Antibody edits against a bacterial dehydratase

The target is 4a-hydroxytetrahydrobiopterin dehydratase from Pseudomonadota. Its site combines a helical stretch, a neighbouring strand surface and nearby loops. The binder is an antibody Fv. All structures and binding effects here are computational predictions, with no experimental measurements behind them.

Target sequence: MNDDFQGWERRDKPPTLFRRFAFAQYAQTRAFLDALSALSEEIQRHPQNINFGTTYVNITIGAVDDTALSAEDEQFAGRIAALAERGE

Starting design: VH: EVQLEQSGAELMKPGASVKISCKATGYTITKYFMEWIKQRPGHSLEWIGEIFPRFGHIYYNEKVKGKVTFTADASSNTAYMQLSSLTSEDSAVYYCARSKEGFDYWGQGTTLTVSS VL: DIELTQSPATLSVTPGDSVSLSCRASQSVGKYLHWYQQKSHESPRLLIKYASTLESGIPSRFSGSGSGTDFTLSINSVETEDFGVYFCQQALYPPLTFGGGTKLDIK

Predicted starting complex, target first:
């Protein structure tokens, strides 16, 4: 079931949020990754998975098992999206 | 304090391989980009490429593809650059540098000499 | 590749002079331009990030300006410890590239 949550794709097996972020230039992708690393350290939460190229970042939030998405997972997704909007 | 300590000078024969280490103290290398830079005598700085170990990112300058391999070991907090098939053109000082907003911390450099 | 051209190649000054070093990019790099100082027998040191932001611990006599293709590093009242080579570096798009350097000599 593909429900959008603040621009994130909700997935069910396992319960996760997925989003692809696109950037005009490498420098913005770089700045986003640096900010994401800092945010993850600040709040002690990390994406379950992340991959990227020169102009995009794909992020998965949630557990690797069937643990349900928490309010903290959704708040994390919201904060990540805010980093990308500041860099756009 | 953040410090990057590189392995010592190397004297190598053409065709050999060498592995240069860059050990970090004061921060965790997996959480930042690490850059590698070459400086030949009388030349400017040349970017070799970068690694971001947390995210599995490696980007090589096209000019060095097939010559260079980056790795990182989280348990020893050390990054590595391997150079293969050495020629006299590889003789240079090699730097590692942490990258955040610019290259804010640099290793002391490793001098590589490839004898003819 | 984005080429960075620095001028002059060498600049000789008397302590107390104010100077400007030029860096020109072959295409726009926006503000993604950093400046480094390399003294004899030392690693480069970051001075200015994003064209104009002074790195922590760098004396306020250093400043940077410009955007797009034309950038300037300024040193107000040069001191004897300022001699060395200055490099600009673009961070907009890989490969990341450096200028050829400007050597600052004390008369």
């Amino acid at each position: 079931m593909n429900d959008d949550f603040q621009g994130w794709e909700r997935r069910d097996k396992p319960p996760t949020l997925f989003r692809r972020f696109a950037f005009a230039q490498y420098a913005q992708t770089r700045a986003f990754l640096d900010a994401l690393s800092a945010l993850s350290e600040e709040i002690q939460r990390h994406p379950q998975n992340i991959n990227f190229g020169t102009t995009y970042v794909n992020i998965t939030i949630g557990a690797v098992d069937d643990t349900a998405l928490s309010a903290e997972d959704e708040q994390f997704a919201g904060r990540i999206a805010a980093l990308a909007e500041r860099g756009e | 304090e953040v410090q990057l300590e590189q392995s010592g000078a190397e004297l190598m024969k053409p065709g050999a391989s060498v592995k240069i280490s860059c050990k970090a103290t004061g921060y965790t290398i997996t959480k930042y980009f690490m850059e590698w830079i070459k400086q030949r005598p009388g030349h400017s700085l040349e970017w070799i490429g970068e690694i971001f170990p947390r995210f599995g990112h490696i980007y090589y300058n096209e000019k060095v593809k097939g010559k260079v391999t980056f790795t990182a070991d989280a348990s020893s907090n050390t990054a590595y650059m391997q150079l293969s098939s050495l020629t006299s053109e590889d003789s240079a000082v090699y730097y590692c540098a942490r990258s955040k907003e610019g290259f804010d911390y640099w290793g002391q450099g490793t001098t590589l000499t490839v004898s003819s | 590749d984005i080429e960075l051209t620095q001028s002059p190649a060498t600049l000789s000054v008397t302590p107390g002079d104010s100077v400007s070093l030029s860096c020109r990019a072959s295409q726009s790099v926006g503000k993604y331009l950093h400046w480094y100082q390399q003294k004899s027998h030392e690693s480069p040191r970051l001075l200015i990030k994003y064209a104009s932001t002074l790195e922590s611990g760098i004396p306020s006599r250093f400043s940077g300006s410009g955007s797009g293709t034309d950038f300037t590093l300024s040193i107000n009242s040069v001191e004897t410890e300022d001699f060395g080579v200055y490099f600009c570096q673009q961070a907009l798009y890989p490969p990341l590239t450096f200028g050829g350097g400007t050597k600052l000599d004390i008369k």

Heavy and light chain residues carry H: and L:, and target residues have no prefix. Numbering runs sequentially along each chain, without an antibody scheme.

In the starting model, H:E35 and H:E50 form salt bridges with R30, while H:K31 and H:R54 pair with E41. Heavy chain aromatics cover L33, I50 and F52, and the light chain meets Q25, Y26 and A27. Each variant is made from the running best, initially this design, and compared with it.

Q: What does L to M at position 92 of the light chain do?

A: It is predicted to be tolerated, and the running best stays. Both side chains rest against Q25, and the backbone hydrogen bond to A27, which needs no particular side chain, survives. Elsewhere, H:R54 gives up its bonds to S37 and E41 and meets H46, with no net benefit.

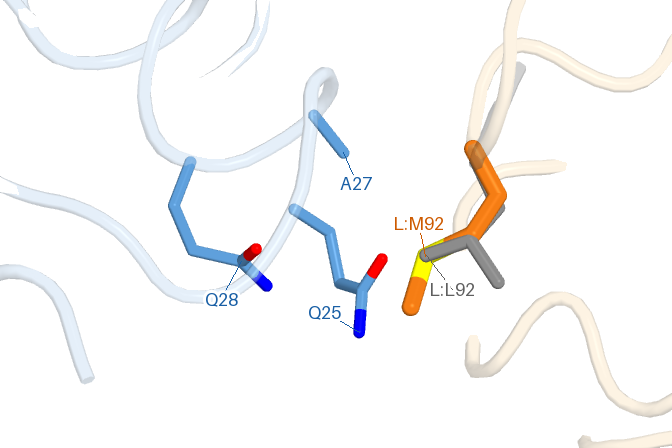
L:L92M near Q25, A27 and Q28, with the old side chain gray, the new one orange and target residues blue. Throughout, dashed lines are the polar contacts of just the one model drawn; the text goes by what most predictions agree on, which may be fewer bonds.

Q: How about F to D at position 33 of the heavy chain?

A: This is predicted to be severely damaging. H:F33 in CDR-H1 lies against R30 and L33, whereas the variant cannot be placed reliably on the target. Aspartate might seem a partner for arginine, but it probably sacrifices nonpolar cover and adds charge where two glutamates already serve R30.

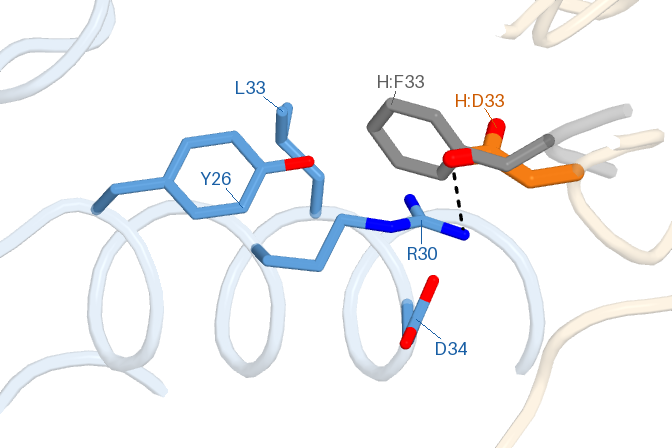
H:F33D with target Y26, R30, L33 and D34.

Q: What follows from A to P at position 91 of the light chain?

A: The edit is predicted to be damaging. L:A91 only grazes Y26 and A27, and with proline the binding geometry becomes uncertain. Since little direct contact is at stake, proline may be distorting the CDR-L3 backbone.

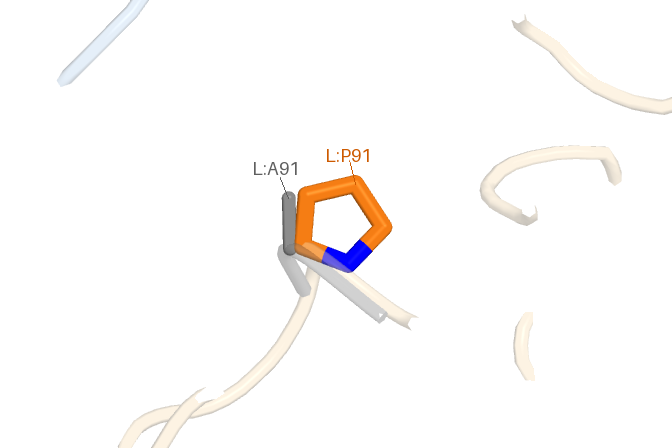
L:A91P, with no target residue close enough to draw.

Q: What happens with S to T at position 99 of the heavy chain?

A: The predicted damage is severe. H:S99 in CDR-H3 hydrogen bonds to R30 through both backbone and side chain, while the threonine variant yields no trustworthy complex. Threonine keeps the hydroxyl, so its added methyl group may be crowding a tight spot.

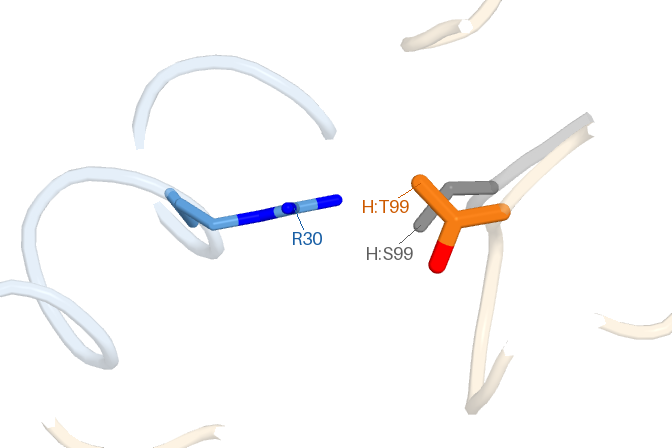
H:S99T beside target R30.

Q: And P to W at position 94 of the light chain?

A: It is predicted to be tolerated, though it is not kept. L:P94 sits against Y26, but L:W94 meets R79 and A82 because the antibody binds in a different orientation. This gives no evidence that tryptophan fits the original site.

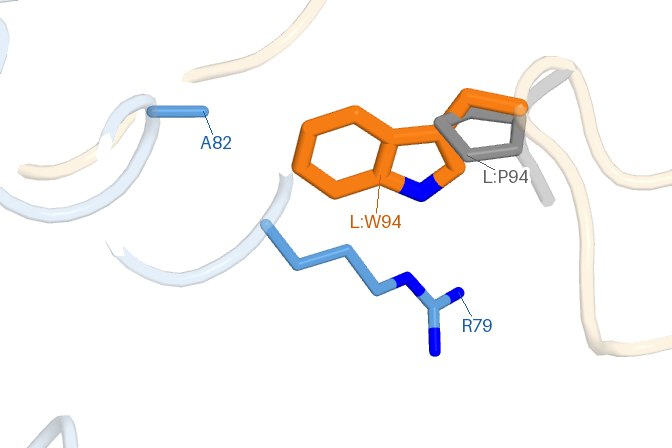
L:P94W with target R79 and A82, the old binder laid onto the new pose.

Q: What about Y to V at position 59 with S to L at position 99, both in the heavy chain?

A: Together they are predicted to be damaging, and no dependable binding arrangement emerges. H:Y59 only brushes T54 beforehand, while leucine removes the H:S99 hydroxyl that bonds to R30. That loss is a plausible cause, but the edits are not separated.

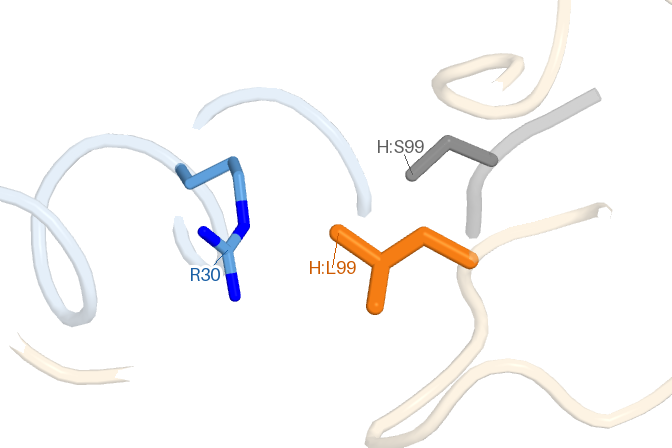
H:S99L beside target R30.

Q: How does R to K at position 54 of the heavy chain fare?

A: The swap is predicted to be tolerated, leaving the running best unchanged. H:R54 in CDR-H2 hydrogen bonds to S37 and forms a salt bridge with E41. Lysine keeps the bridge, leans on S37 and hydrogen bonds to H46, suggesting that either positive side chain serves.

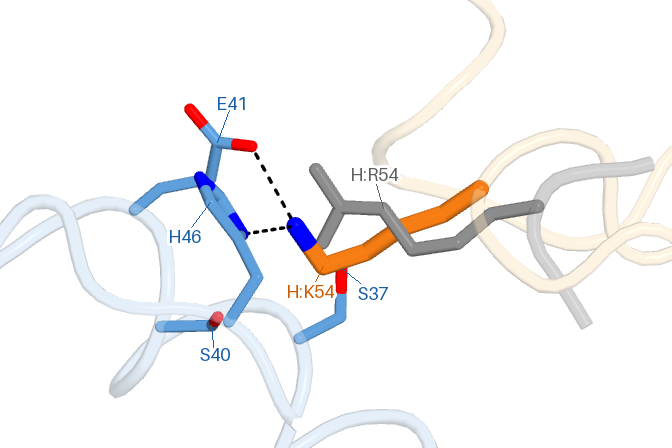
H:R54K among target S37, S40, E41 and H46.

Q: What comes of P to L at position 94 of the light chain?

A: It is predicted to be advantageous and becomes the running best. Where proline touches Y26, leucine reaches T54 as well. Nearby, L:L92 gains a backbone hydrogen bond with Y26, and L:Y93 settles against Q25. The longer nonpolar side chain, and perhaps a freer backbone, seem to seat CDR-L3 more closely.

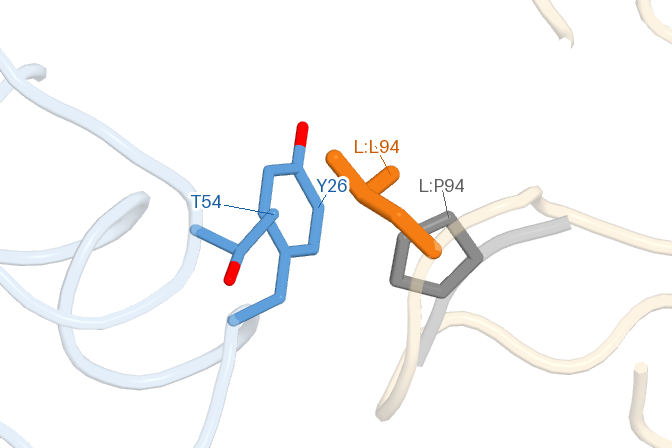
L:P94L with target Y26 and T54.

Q: What is the effect of G to P at heavy chain position 102 with A to G at light chain position 91?

A: The pair is predicted to be tolerated and is not carried forward. Position H:102 has no lasting target contact with either residue, and L:G91 skims Y26 and A27 just as alanine does. Little changes at the interface, consistent with the outcome.

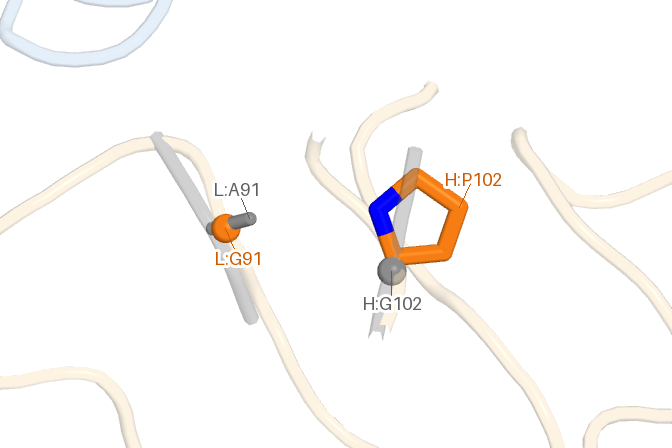
L:A91G and H:G102P, with no target residue close enough to draw.

Q: What about A to T at position 91 with Y to E at position 93, both in the light chain?

A: This combination is predicted to be advantageous, and both edits join the running best. L:T91 remains at the fringe of Y26 and A27. L:E93 replaces tyrosine's packing against Q25 with a hydrogen bond, a natural match between carboxylate and amide. That bond may explain the gain, but neither edit is tested alone.

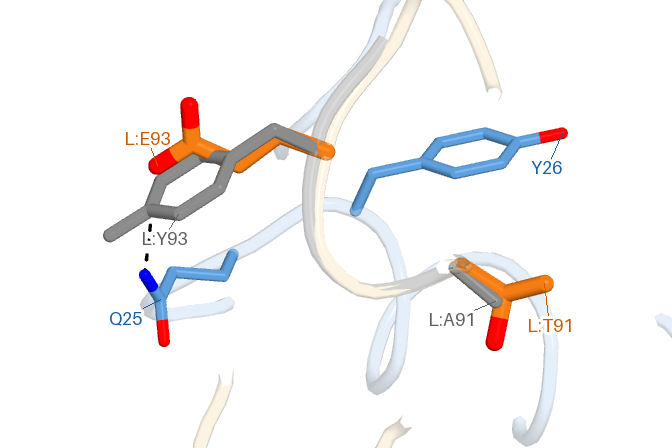
L:Y93E and L:A91T with target Q25 and Y26.

Q: How do F to Y at position 33 and S to N at position 99 of the heavy chain perform?

A: The pair is predicted to be damaging. H:F33 covers R30, L33 and D34 in the running best, but tyrosine retains only R30. H:N99 preserves the hydrogen bonds to R30 and also presses against it. New bonds from H:H57 and H:Y59 to the backbone of F52 and G53 do not compensate. Lost helix coverage may be the cost, though either edit could be responsible.

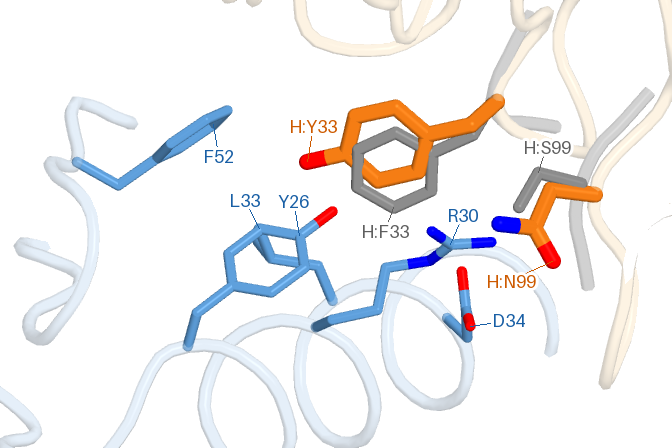
H:F33Y and H:S99N with target Y26, R30, L33, D34 and F52.

Q: What does F to L at position 55 of the heavy chain do?

A: It is predicted to be damaging. H:F55 spans L33, L36 and S37 on the helix and I50 and F52 on the strand, while leucine reaches only the strand. H:F52 also loses L33, and H:R54 no longer rests on S37. The broad ring appears necessary to bridge the two surfaces.

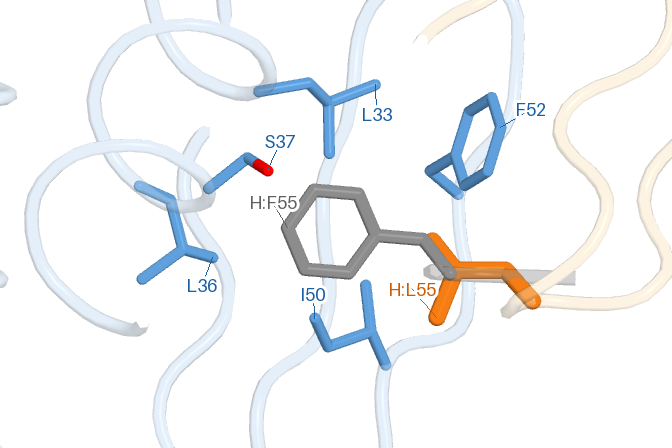
H:F55L with target L33, L36, S37, I50 and F52.

Q: What happens with R to L at heavy chain position 54 and L to F at light chain position 94?

A: Together they are predicted to be severely damaging. H:R54 bonds to S37, H46 and E41, whereas leucine merely brushes S37, and H:F52 loses L33. L:F94 keeps the contacts with Y26 and T54. Removing the charge and hydrogen bonds is the likelier cause, in keeping with the lysine result, but it is not isolated.

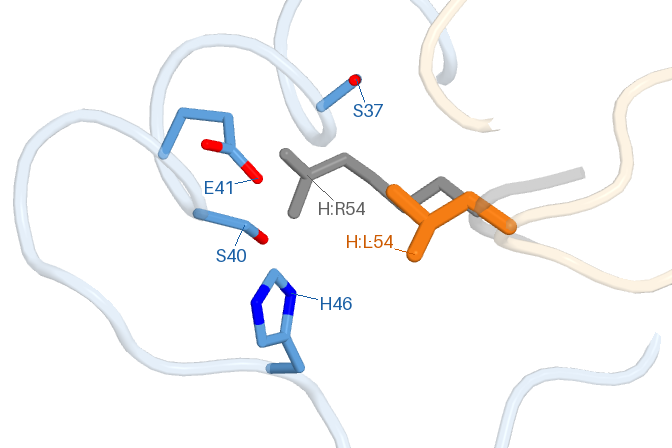
H:R54L among target S37, S40, E41 and H46.

Q: And T to I at position 91 of the light chain?

A: The edit is predicted to be damaging. Both residues make only glancing contact with Y26 and A27, so local contacts do not explain it. Farther away, H:F52 loses L33 and S37, and H:R54 stops resting on S37. The extra bulk may shift how the antibody sits.

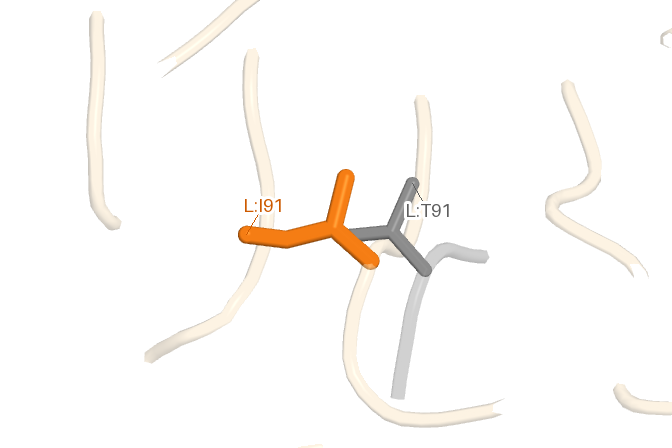
L:T91I, with no target residue close enough to draw.

Q: What comes of H to V at position 57 of the heavy chain?

A: It is predicted to be advantageous and becomes the running best. Histidine touches F52, and valine adds L33, a nonpolar partner that suits it. H:Y59 now lies against Y26 and F52 and hydrogen bonds to the G53 backbone. These gains apparently outweigh losing the H:R54 bond to H46, the H:F55 contact with F52 and the L:Y32 bond to Q28.

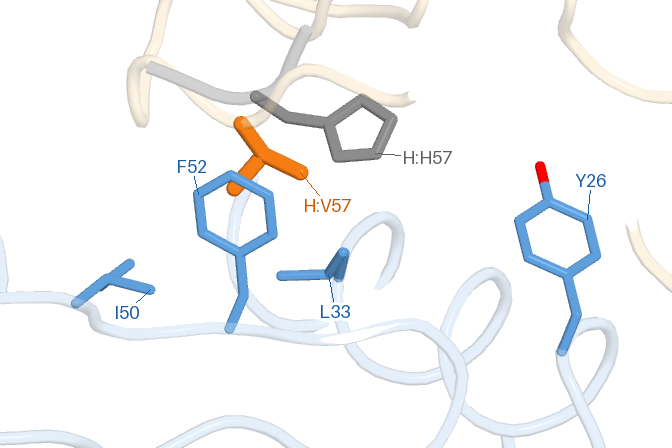
H:H57V with target Y26, L33, I50 and F52.

The overall best carries H:H57V, L:A91T, L:Y93E and L:P94L. It is predicted to be far better than the start, with a confidently modelled interface.

Final design: VH: EVQLEQSGAELMKPGASVKISCKATGYTITKYFMEWIKQRPGHSLEWIGEIFPRFGVIYYNEKVKGKVTFTADASSNTAYMQLSSLTSEDSAVYYCARSKEGFDYWGQGTTLTVSS VL: DIELTQSPATLSVTPGDSVSLSCRASQSVGKYLHWYQQKSHESPRLLIKYASTLESGIPSRFSGSGSGTDFTLSINSVETEDFGVYFCQQTLELPLTFGGGTKLDIK

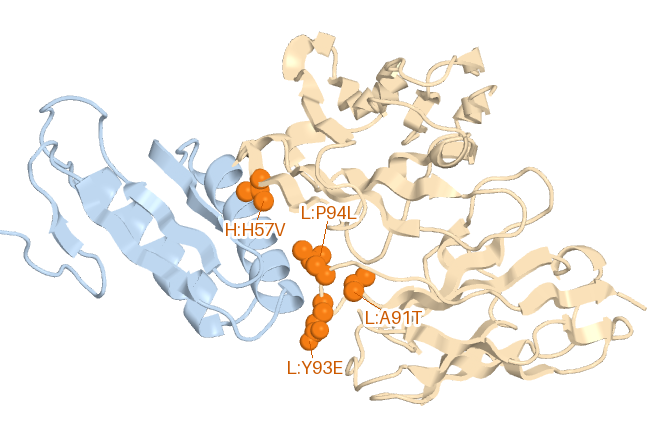
The final complex, with the target pale blue, the binder pale orange and side chains that differ from the start as orange spheres.

What does this target want from a binder? Around R30, the predictions favor keeping the acidic H:E35 and H:E50, the small hydroxyl of H:S99 and the ring of H:F33. Near S37 and E41, they favor a long positive side chain at H:54, either arginine or lysine. The patch around L33, I50 and F52 suits a broad aromatic at H:55 and a compact nonpolar residue at H:57, flanked by H:F52 and H:Y59. At the other end, the models favor leucine at L:94 against Y26 and T54, and glutamate at L:93 facing Q25, the latter tested only alongside L:T91.

The predictions argue against aspartate at H:33, larger residues at H:99, shrinking H:55 to leucine, and proline or isoleucine at L:91. Removing the charge at H:54 also looks risky, though that evidence comes from a paired edit.